User: My target is a helix-turn-helix domain-containing protein from Clostridium: MIRVNLDKYLAKEERNVAWVYSKTGIAKTTLYKLRDNETTSISFDVLEKLCDLFNCEIKDMLEQHVKDIK

My starting binder is a nanobody: QVQLQESGGGLVQAGGSLTLSCAVSGLTVSRYIMGWFRQAPGKEREFVAAINGKYGVTYYTDSVKGRFTISRDNAKNTVFLQMNSLKPEDTAVYYCAAVRRVSPDGRINDGAYTYWGQGTQVTVSS

Computed backbone of the complex, before any changes:
Amino acid sequence: MIRVNLDKYLAKEERNVAWVYSKTGIAKTTLYKLRDNETTSISFDVLEKLCDLFNCEIKDMLEQHVKDIK
Amino acid sequence: QVQLQESGGGLVQAGGSLTLSCAVSGLTVSRYIMGWFRQAPGKEREFVAAINGKYGVTYYTDSVKGRFTISRDNAKNTVFLQMNSLKPEDTAVYYCAAVRRVSPDGRINDGAYTYWGQGTQVTVSS
């Protein structure tokens, strides 16, 4: 399972979706879905903007989880 | 070769102001997280302020908010720390530092920076 770590960066930086919108122009509806992991896709443009904003690499923003088997 | 050179330290009376500069070569300040740390005698090095890469978001430790301002001049590849309303507890060696990225578990303020300057002494007399 792949998740987006936007929620972790927002919590760590003590920021919200409105702030990300103000810096990047990414639509708030897109940001809410990404924060809440309610989507199965992310565009390269959005991914690049988020990584630039939080000074991280793609591997830091997109995390792969092994599902629990019990 | 990455070099960070601090300047602008000195002796100042409480309530006074100083501007620290960090001249950088071997990296581009607008592509790195640039930070200021300080270390008083007998204490651990502590985070003061940072400015991040492309978007220039600023961060401050609580004790300096409203008094210190981090900025940069990308054309001169230089980072600044404007220090106003200085207090005796601000007395320390101030270090400029740089790091390329922060993982989701890392913090901008934890001192895991890659490149460090030699430091500049700031002494605030009462």
């Amino acid at each position: 399972m792949i998740r987006v770590n936007l929620d972790k960066y927002l919590a760590k930086e003590e920021r919200n979706v409105a702030w990300v919108y103000s810096k990047t122009g990414i639509a708030k509806t897109t940001l809410y879905k990404l924060r809440d992991n309610e989507t199965t896709s992310i565009s390269f443009d959005v991914l690049e903007k988020l990584c630039d904003l939080f000074n991280c690499e793609i591997k830091d923003m997109l995390e792969q989880h092994v599902k629990d088997i019990k | 070769q990455v070099q960070l050179q601090e300047s602008g330290g000195g002796l100042v009376q409480a309530g006074g102001s100083l501007t620290l500069s960090c001249a950088v070569s071997g990296l581009t300040v607008s592509r790195y997280i640039m930070g200021w740390f300080r270390q008083a005698p007998g204490k651990e090095r502590e985070f003061v302020a940072a400015i991040n890469g492309k978007y220039g978001v600023t961060y401050y430790t609580d004790s300096v908010k409203g008094r210190f301002t981090i900025s940069r001049d990308n054309a001169k590849n230089t980072v600044f720390l404007q220090m106003n309303s200085l207090k005796p507890e601000d007395t320390a060696v101030y270090y400029c530092a740089a790091v390329r990225r922060v993982s989701p578990d890392g913090r901008i303020n934890d001192g895991a920076y890659t490149y460090w300057g030699q430091g500049t002494q700031v002494t605030v007399s009462s």

Which site are we looking at?

Model: A mostly helical surface made of target Y9, K12, E13, W19, K23, T24, E48, K49, D52, L53 and F54, plus loop residues N55, C56 and E57. Every structure and binding outcome here is computed, with none measured. Numbering runs sequentially along each chain, without an antibody scheme.

User: What's the likely effect of Y55N in the binder's CDR2?

Model: A predicted loss in binding. Neither the start nor this candidate has a reliable placement on the target, so contacts cannot say why.

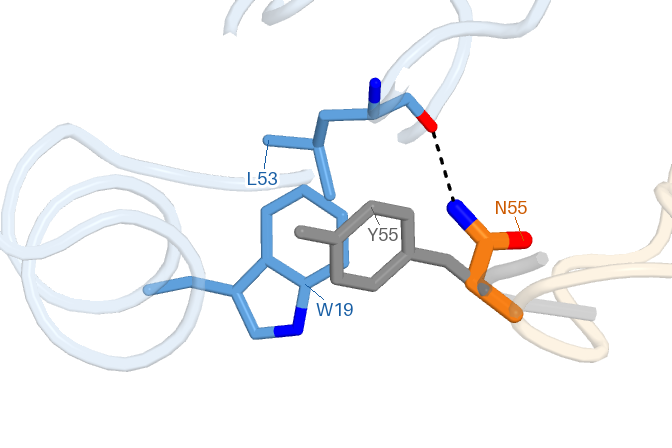
Y55N near target W19 and L53, with the old binder overlaid on the new pose, the old side chain gray, the new one orange and target residues blue. These views use one predicted model apiece and draw its polar contacts as dashes; the text counts only contacts that most of the models share.

User: Is R31K, in CDR1, likely to strengthen binding?

Model: No, probably neutral. Lysine keeps the positive charge and only grazes target N55. The start remains the running best.

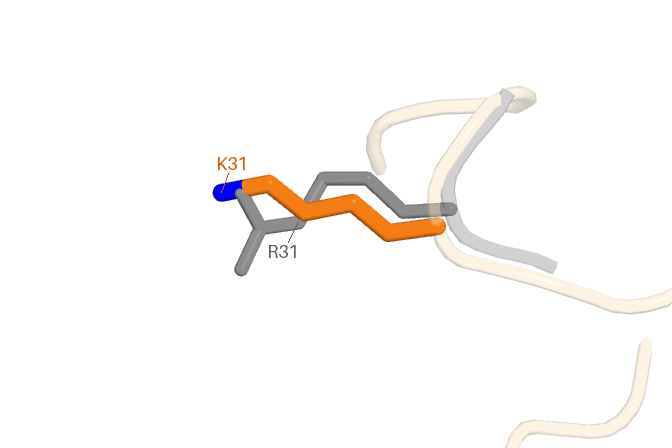
R31K, with no target residue near enough to draw.

User: Might the T58V candidate, changed in CDR2, be expected to bind more poorly?

Model: No; predicted binding is similar. Trading a hydroxyl for a methyl leaves the binder's placement uncertain.

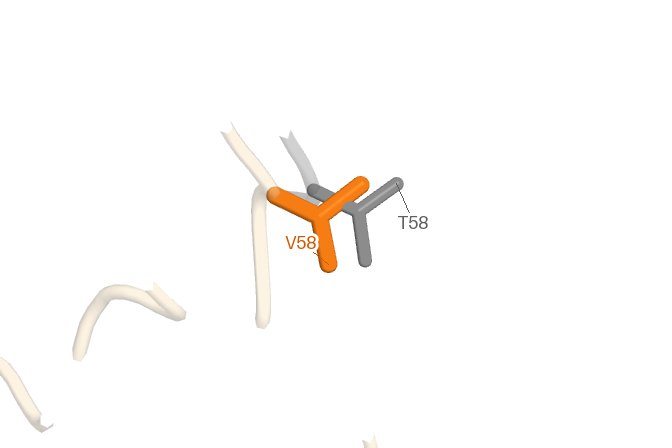
T58V, with no target residue within drawing range.

User: Where does a candidate with N52T, Y55W, V57W and R101H land relative to the running best?

Model: Below it in predicted binding. It adds two bulky rings to CDR2 and removes an arginine from CDR3, but without a dependable structure, no single mutation can be blamed.

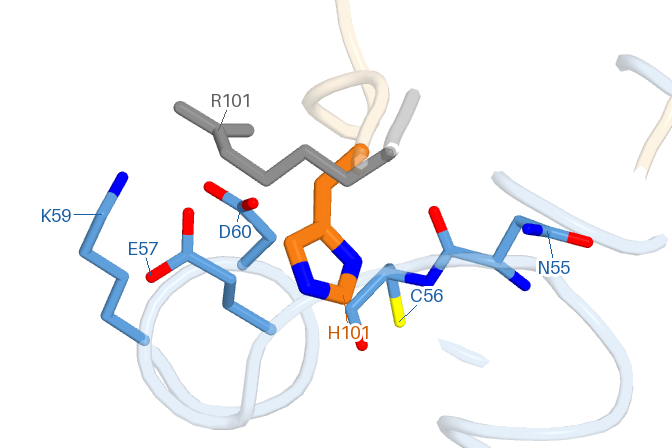
R101H beside target N55, C56, E57, K59 and D60.

User: Is it correct to say that V57P outperforms the running best?

Model: No, it is predicted to underperform. Proline restricts the backbone and may distort CDR2, though the modelled complex is too uncertain to confirm that.

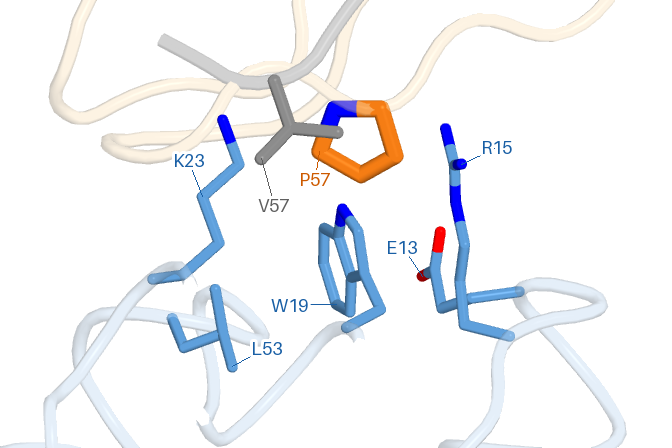
V57P with target E13, R15, W19, K23 and L53.

User: What's the likely effect of N52K in CDR2?

Model: Likely no real change. The binder now has a defined placement, with the lysine forming a salt bridge to target E13 and resting against target F54 and N55. Plausible contacts need not bring a gain, and the mutation is not kept.

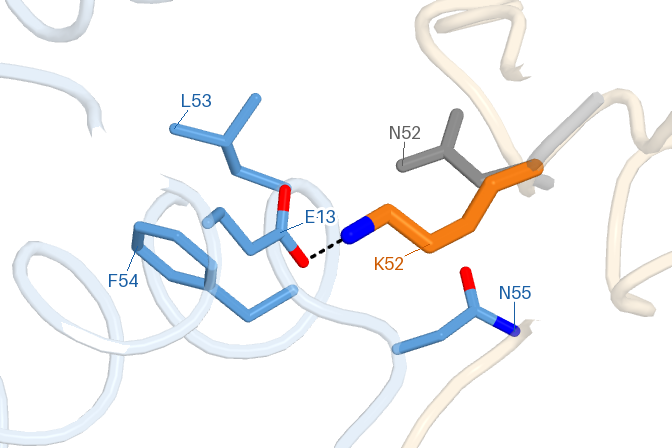
N52K with target E13, L53, F54 and N55.

User: Is P104I, in CDR3, likely to strengthen binding?

Model: No, it is probably neutral. The isoleucine lies against target K8, Y9 and K12, but that packing brings no clear advantage over the starting proline.

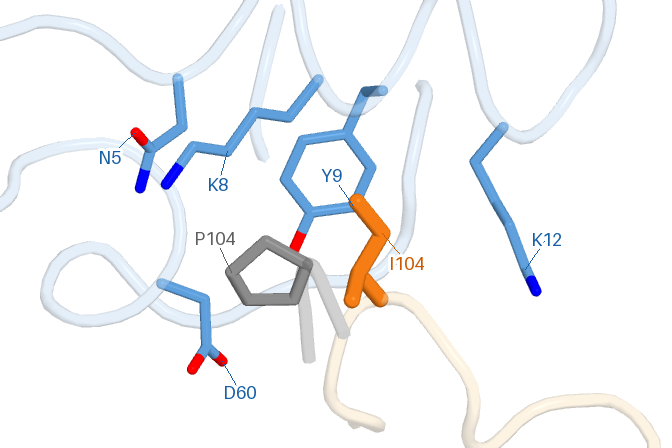
P104I among target N5, K8, Y9, K12 and D60.

User: Might P104Y be expected to bind more poorly?

Model: No; similar binding is expected. The tyrosine meets target Y9 and K12. Neither a branched nor an aromatic side chain improves on the start here, so proline stays.

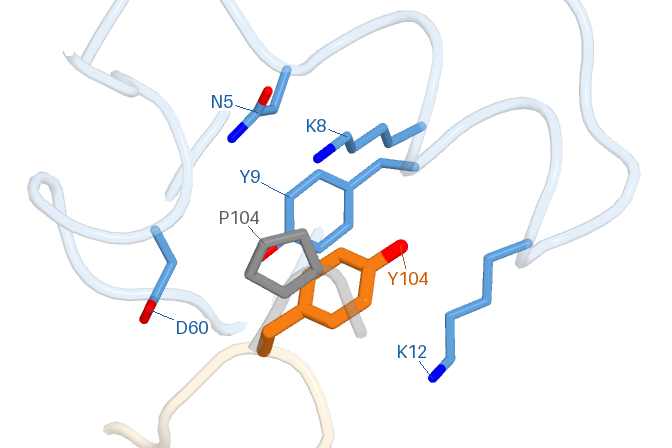
P104Y among target N5, K8, Y9, K12 and D60.

User: Where does the combination of Y55F, R100K, P104K and G106H land?

Model: Below the running best, by prediction. It removes a CDR2 hydroxyl and alters three CDR3 residues, and no trustworthy contacts emerge to separate their effects.

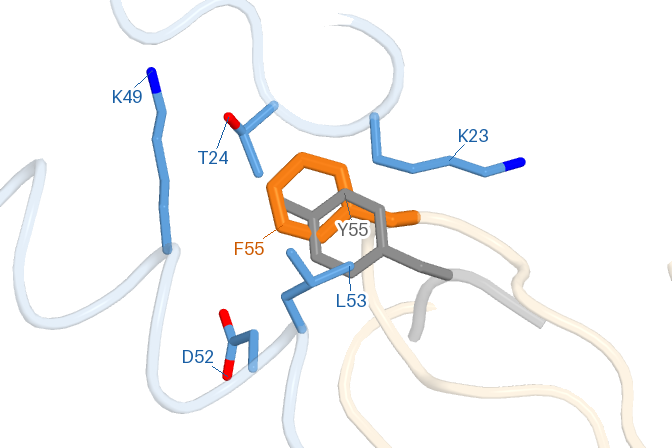
Y55F with target K23, T24, K49, D52 and L53.

User: Would you say Y59P, in CDR2, outperforms the running best?

Model: No, it is expected to underperform. Losing both an aromatic ring and a backbone hydrogen-bond donor could unsettle this region, but that is an inference from chemistry alone.

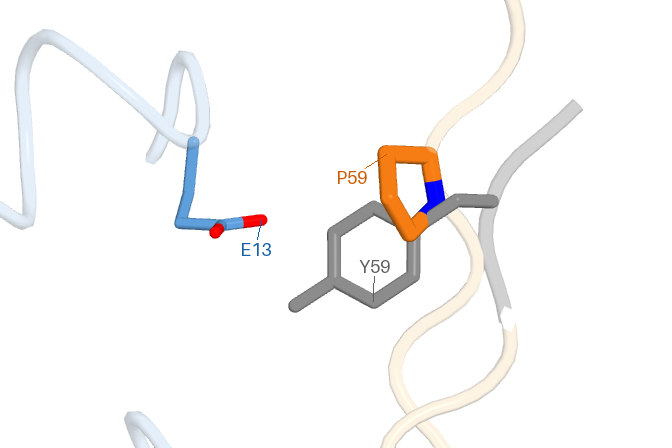
Y59P near target E13.

User: What's the likely effect of Y55Q?

Model: A predicted loss in binding, again with no settled placement. Both amide replacements at binder position 55 fare worse than tyrosine, which suggests that its ring is useful.

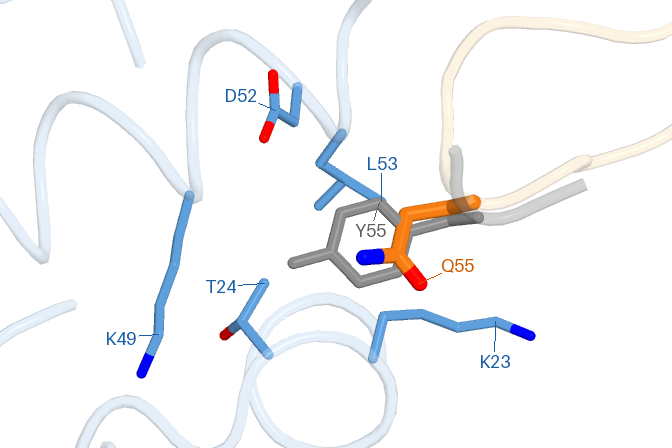
Y55Q with target K23, T24, K49, D52 and L53.

User: Is I33L, in CDR1, likely to strengthen binding?

Model: Yes, that is the prediction. The binder takes up a defined position, with the leucine against target N55. Leucine is the same size as isoleucine but branches farther from the backbone, so the benefit may come from shape. This candidate becomes the running best.

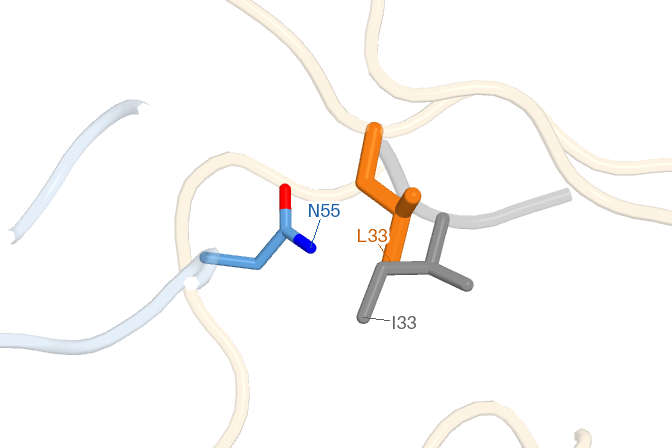
I33L beside target N55.

User: Might adding R101Y in CDR3 be expected to weaken binding?

Model: No; it is predicted to bind better. The arginine forms a salt bridge with target D52, hydrogen-bonds to the backbone of target C51 and C56, and touches all three along with E57. Tyrosine keeps only the packing against C56 and E57, while the backbone of binder G106 gains a hydrogen bond to target K12.

The lost polar contacts make this hard to explain. Perhaps a flat ring suits the target loop, and target D52 is adequately paired with binder K54 and R100. R101Y joins I33L in the running best.

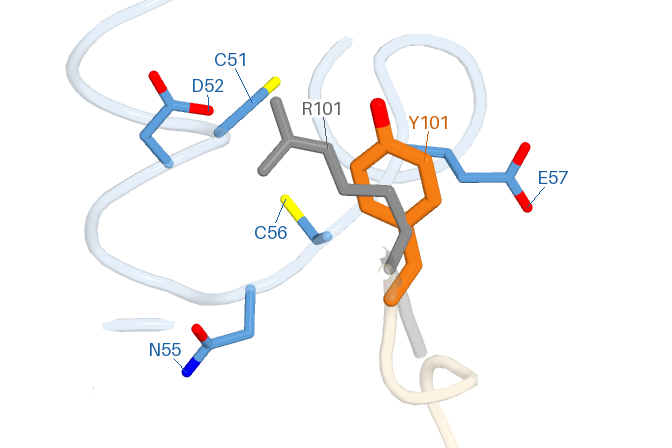
R101Y with target C51, D52, N55, C56 and E57.

User: Where does a candidate with N52E, Y55F, V102S and P104T land?

Model: Far below the running best in predicted binding. Beforehand, binder N52 hydrogen-bonds to target N55 and the backbone of target D52 and L53, while binder Y55 covers target K23, T24, D52 and L53. In CDR3, the backbones of V102 and P104 bond to target N55 and K12, respectively.

Afterward, the binder cannot be placed reliably. A glutamate near target D52 and those backbone carbonyls could be repelled, but its effect is not isolated.

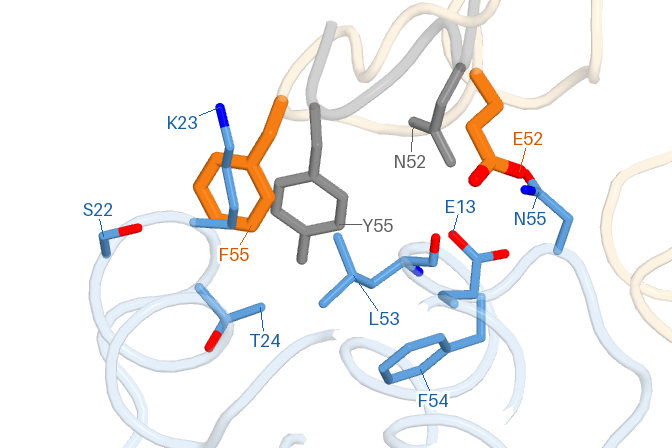
Y55F and N52E overlaid on the earlier pose, with target E13, S22, K23, T24, L53, F54 and N55.

User: Is it fair to say that K54L, V57W, R100N and Y101S together outperform the running best?

Model: No, they are predicted to underperform badly. The mutations remove the salt bridges from binder K54 and R100 to target D52, enlarge the valine lying against target W19 and K23, and take the ring away from target C56 and E57. No dependable placement remains. Lost charge pairing is one plausible cause among several.

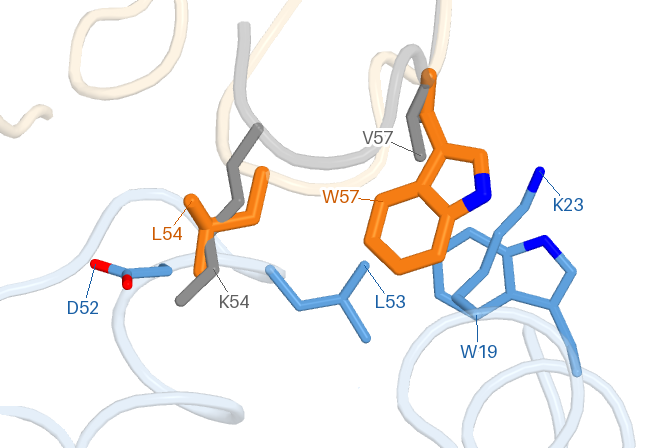
V57W and K54L overlaid on the earlier pose, with target W19, K23, D52 and L53.

User: What's the likely effect of L33S, N52S, Y55F and V102H?

Model: A large loss in binding is expected. Both serines merely brush target N55, giving up the leucine's packing and the asparagine's hydrogen bonds. Binder F55 reaches target D52 and L53 but no longer K23 or T24. Binder H102 keeps the backbone pairing with target N55 and adds a hydrogen bond to target Y9.

The binder also shifts, so its V57 leaves target K23 and its P104 loses the bond to target K12. New hydrogen bonds from the binder backbone to target R15 and N55 apparently fail to compensate.

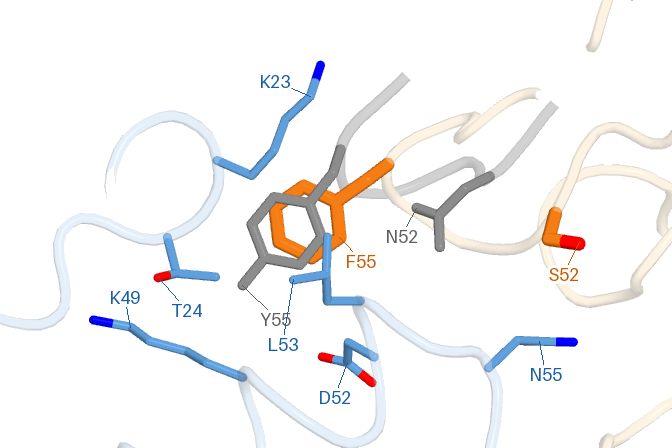
Y55F and N52S with target K23, T24, K49, D52, L53 and N55.

User: Is Y55F alone likely to strengthen binding?

Model: No, it is predicted to weaken it greatly. Phenylalanine sits against target K23, T24, D52 and L53 just as tyrosine does, so the contacts do not explain why removing the hydroxyl costs so much.

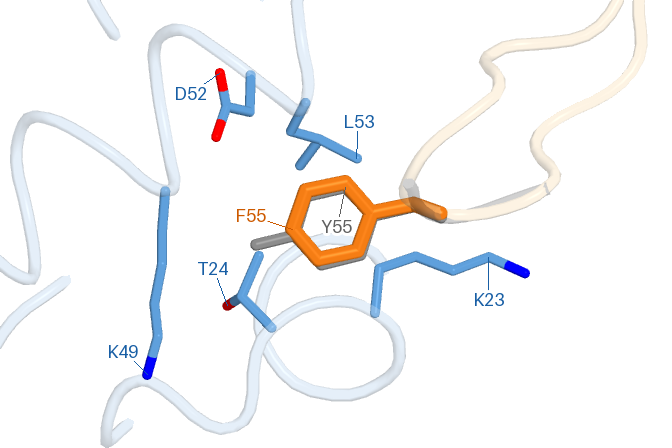
Y55F beside target K23, T24, K49, D52 and L53.

User: Might a candidate with K54R, Y55F, I108H and A112K be expected to bind more poorly?

Model: No; better binding is predicted, and it becomes the running best. Where binder K54 pairs only with target D52, arginine's broader charged group bridges to both E48 and D52. Binder F55 adds target K49 to its neighbors. In CDR3, I108 only skims target N55, its replacement makes no lasting contact, and neither does A112 or K112.

Elsewhere, binder P104 trades its hydrogen bond to target K12 for packing against target Y9, K12 and E13, and binder Y59 lets go of target E13. The extra salt bridge may contribute, but no candidate isolates it. Y55F, harmful alone, is evidently tolerated in this company.

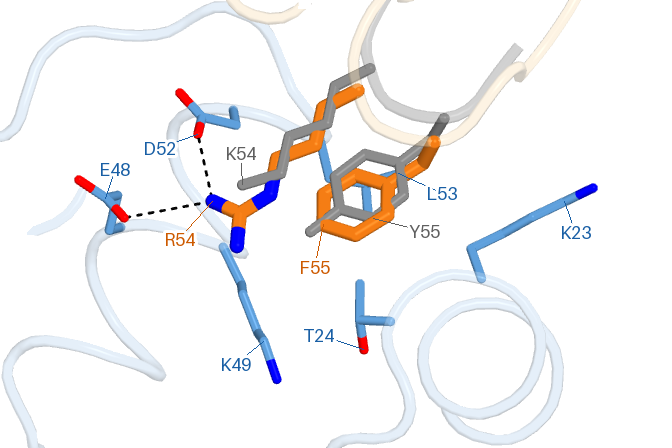
Y55F and K54R with target K23, T24, E48, K49, D52 and L53.

User: Where does a candidate with R31L, Y32E, F55W and P104Q land?

Model: Far below the running best, according to the predictions. R31L removes salt bridges to target E48 and D52, and Y32E puts a negative charge next door in CDR1, where tyrosine lightly touches target N55. The other two mutations alter residues that pack against the target's helices. The placement becomes uncertain, possibly through charge mismatch, though any of the four could contribute.

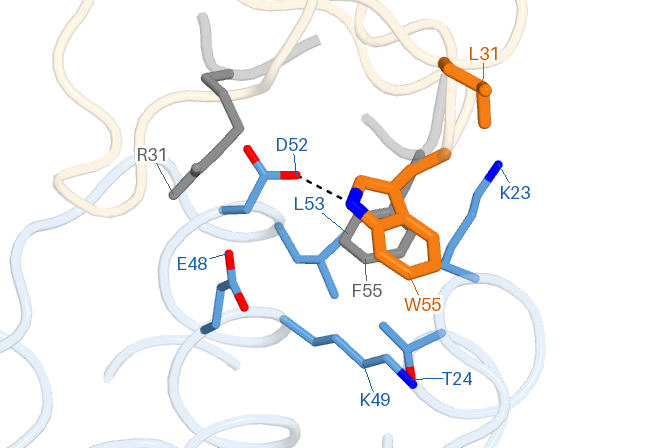
F55W and R31L with target K23, T24, E48, K49, D52 and L53.

User: Which design is best overall?

Model: The one carrying I33L, K54R, Y55F, R101Y, I108H and A112K. It is predicted to bind far better than the start, with moderate confidence in its interface.

Its sequence is: QVQLQESGGGLVQAGGSLTLSCAVSGLTVSRYLMGWFRQAPGKEREFVAAINGRFGVTYYTDSVKGRFTISRDNAKNTVFLQMNSLKPEDTAVYYCAAVRYVSPDGRHNDGKYTYWGQGTQVTVSS

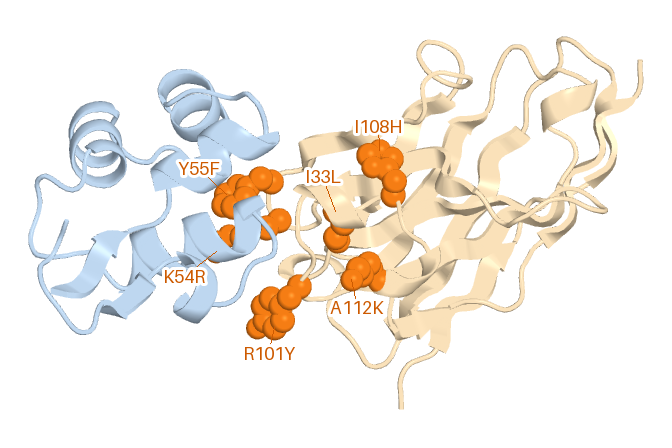
The whole final complex, with the target pale blue, the binder pale orange and side chains that differ from the start as orange spheres.

User: What does this target want from a binder?

Model: The predictions favor positive side chains facing its acidic residues. Binder R31 and R54 pair with target E48 and D52, binder R100 with target D52, and binder R107 with target E13.

Around target N55, they favor leucine at binder position 33 and tyrosine at 101, each supported by a single mutation. Binder N52 supplies neutral hydrogen bonding there, and V102 contributes through its backbone. On the helices, the favored design uses nonpolar packing: binder F55 against target K23, T24, K49, D52 and L53, binder V57 against target W19 and K23, and binder P104 against target Y9, K12 and E13.

The predictions argue against amides at binder position 55 and prolines at 57 or 59, and support phenylalanine at 55 only alongside its accompanying mutations. They also disfavor removing positive charges or adding negative ones near target D52, although that evidence comes from combined mutations, and R101Y shows that one such charge can be spared.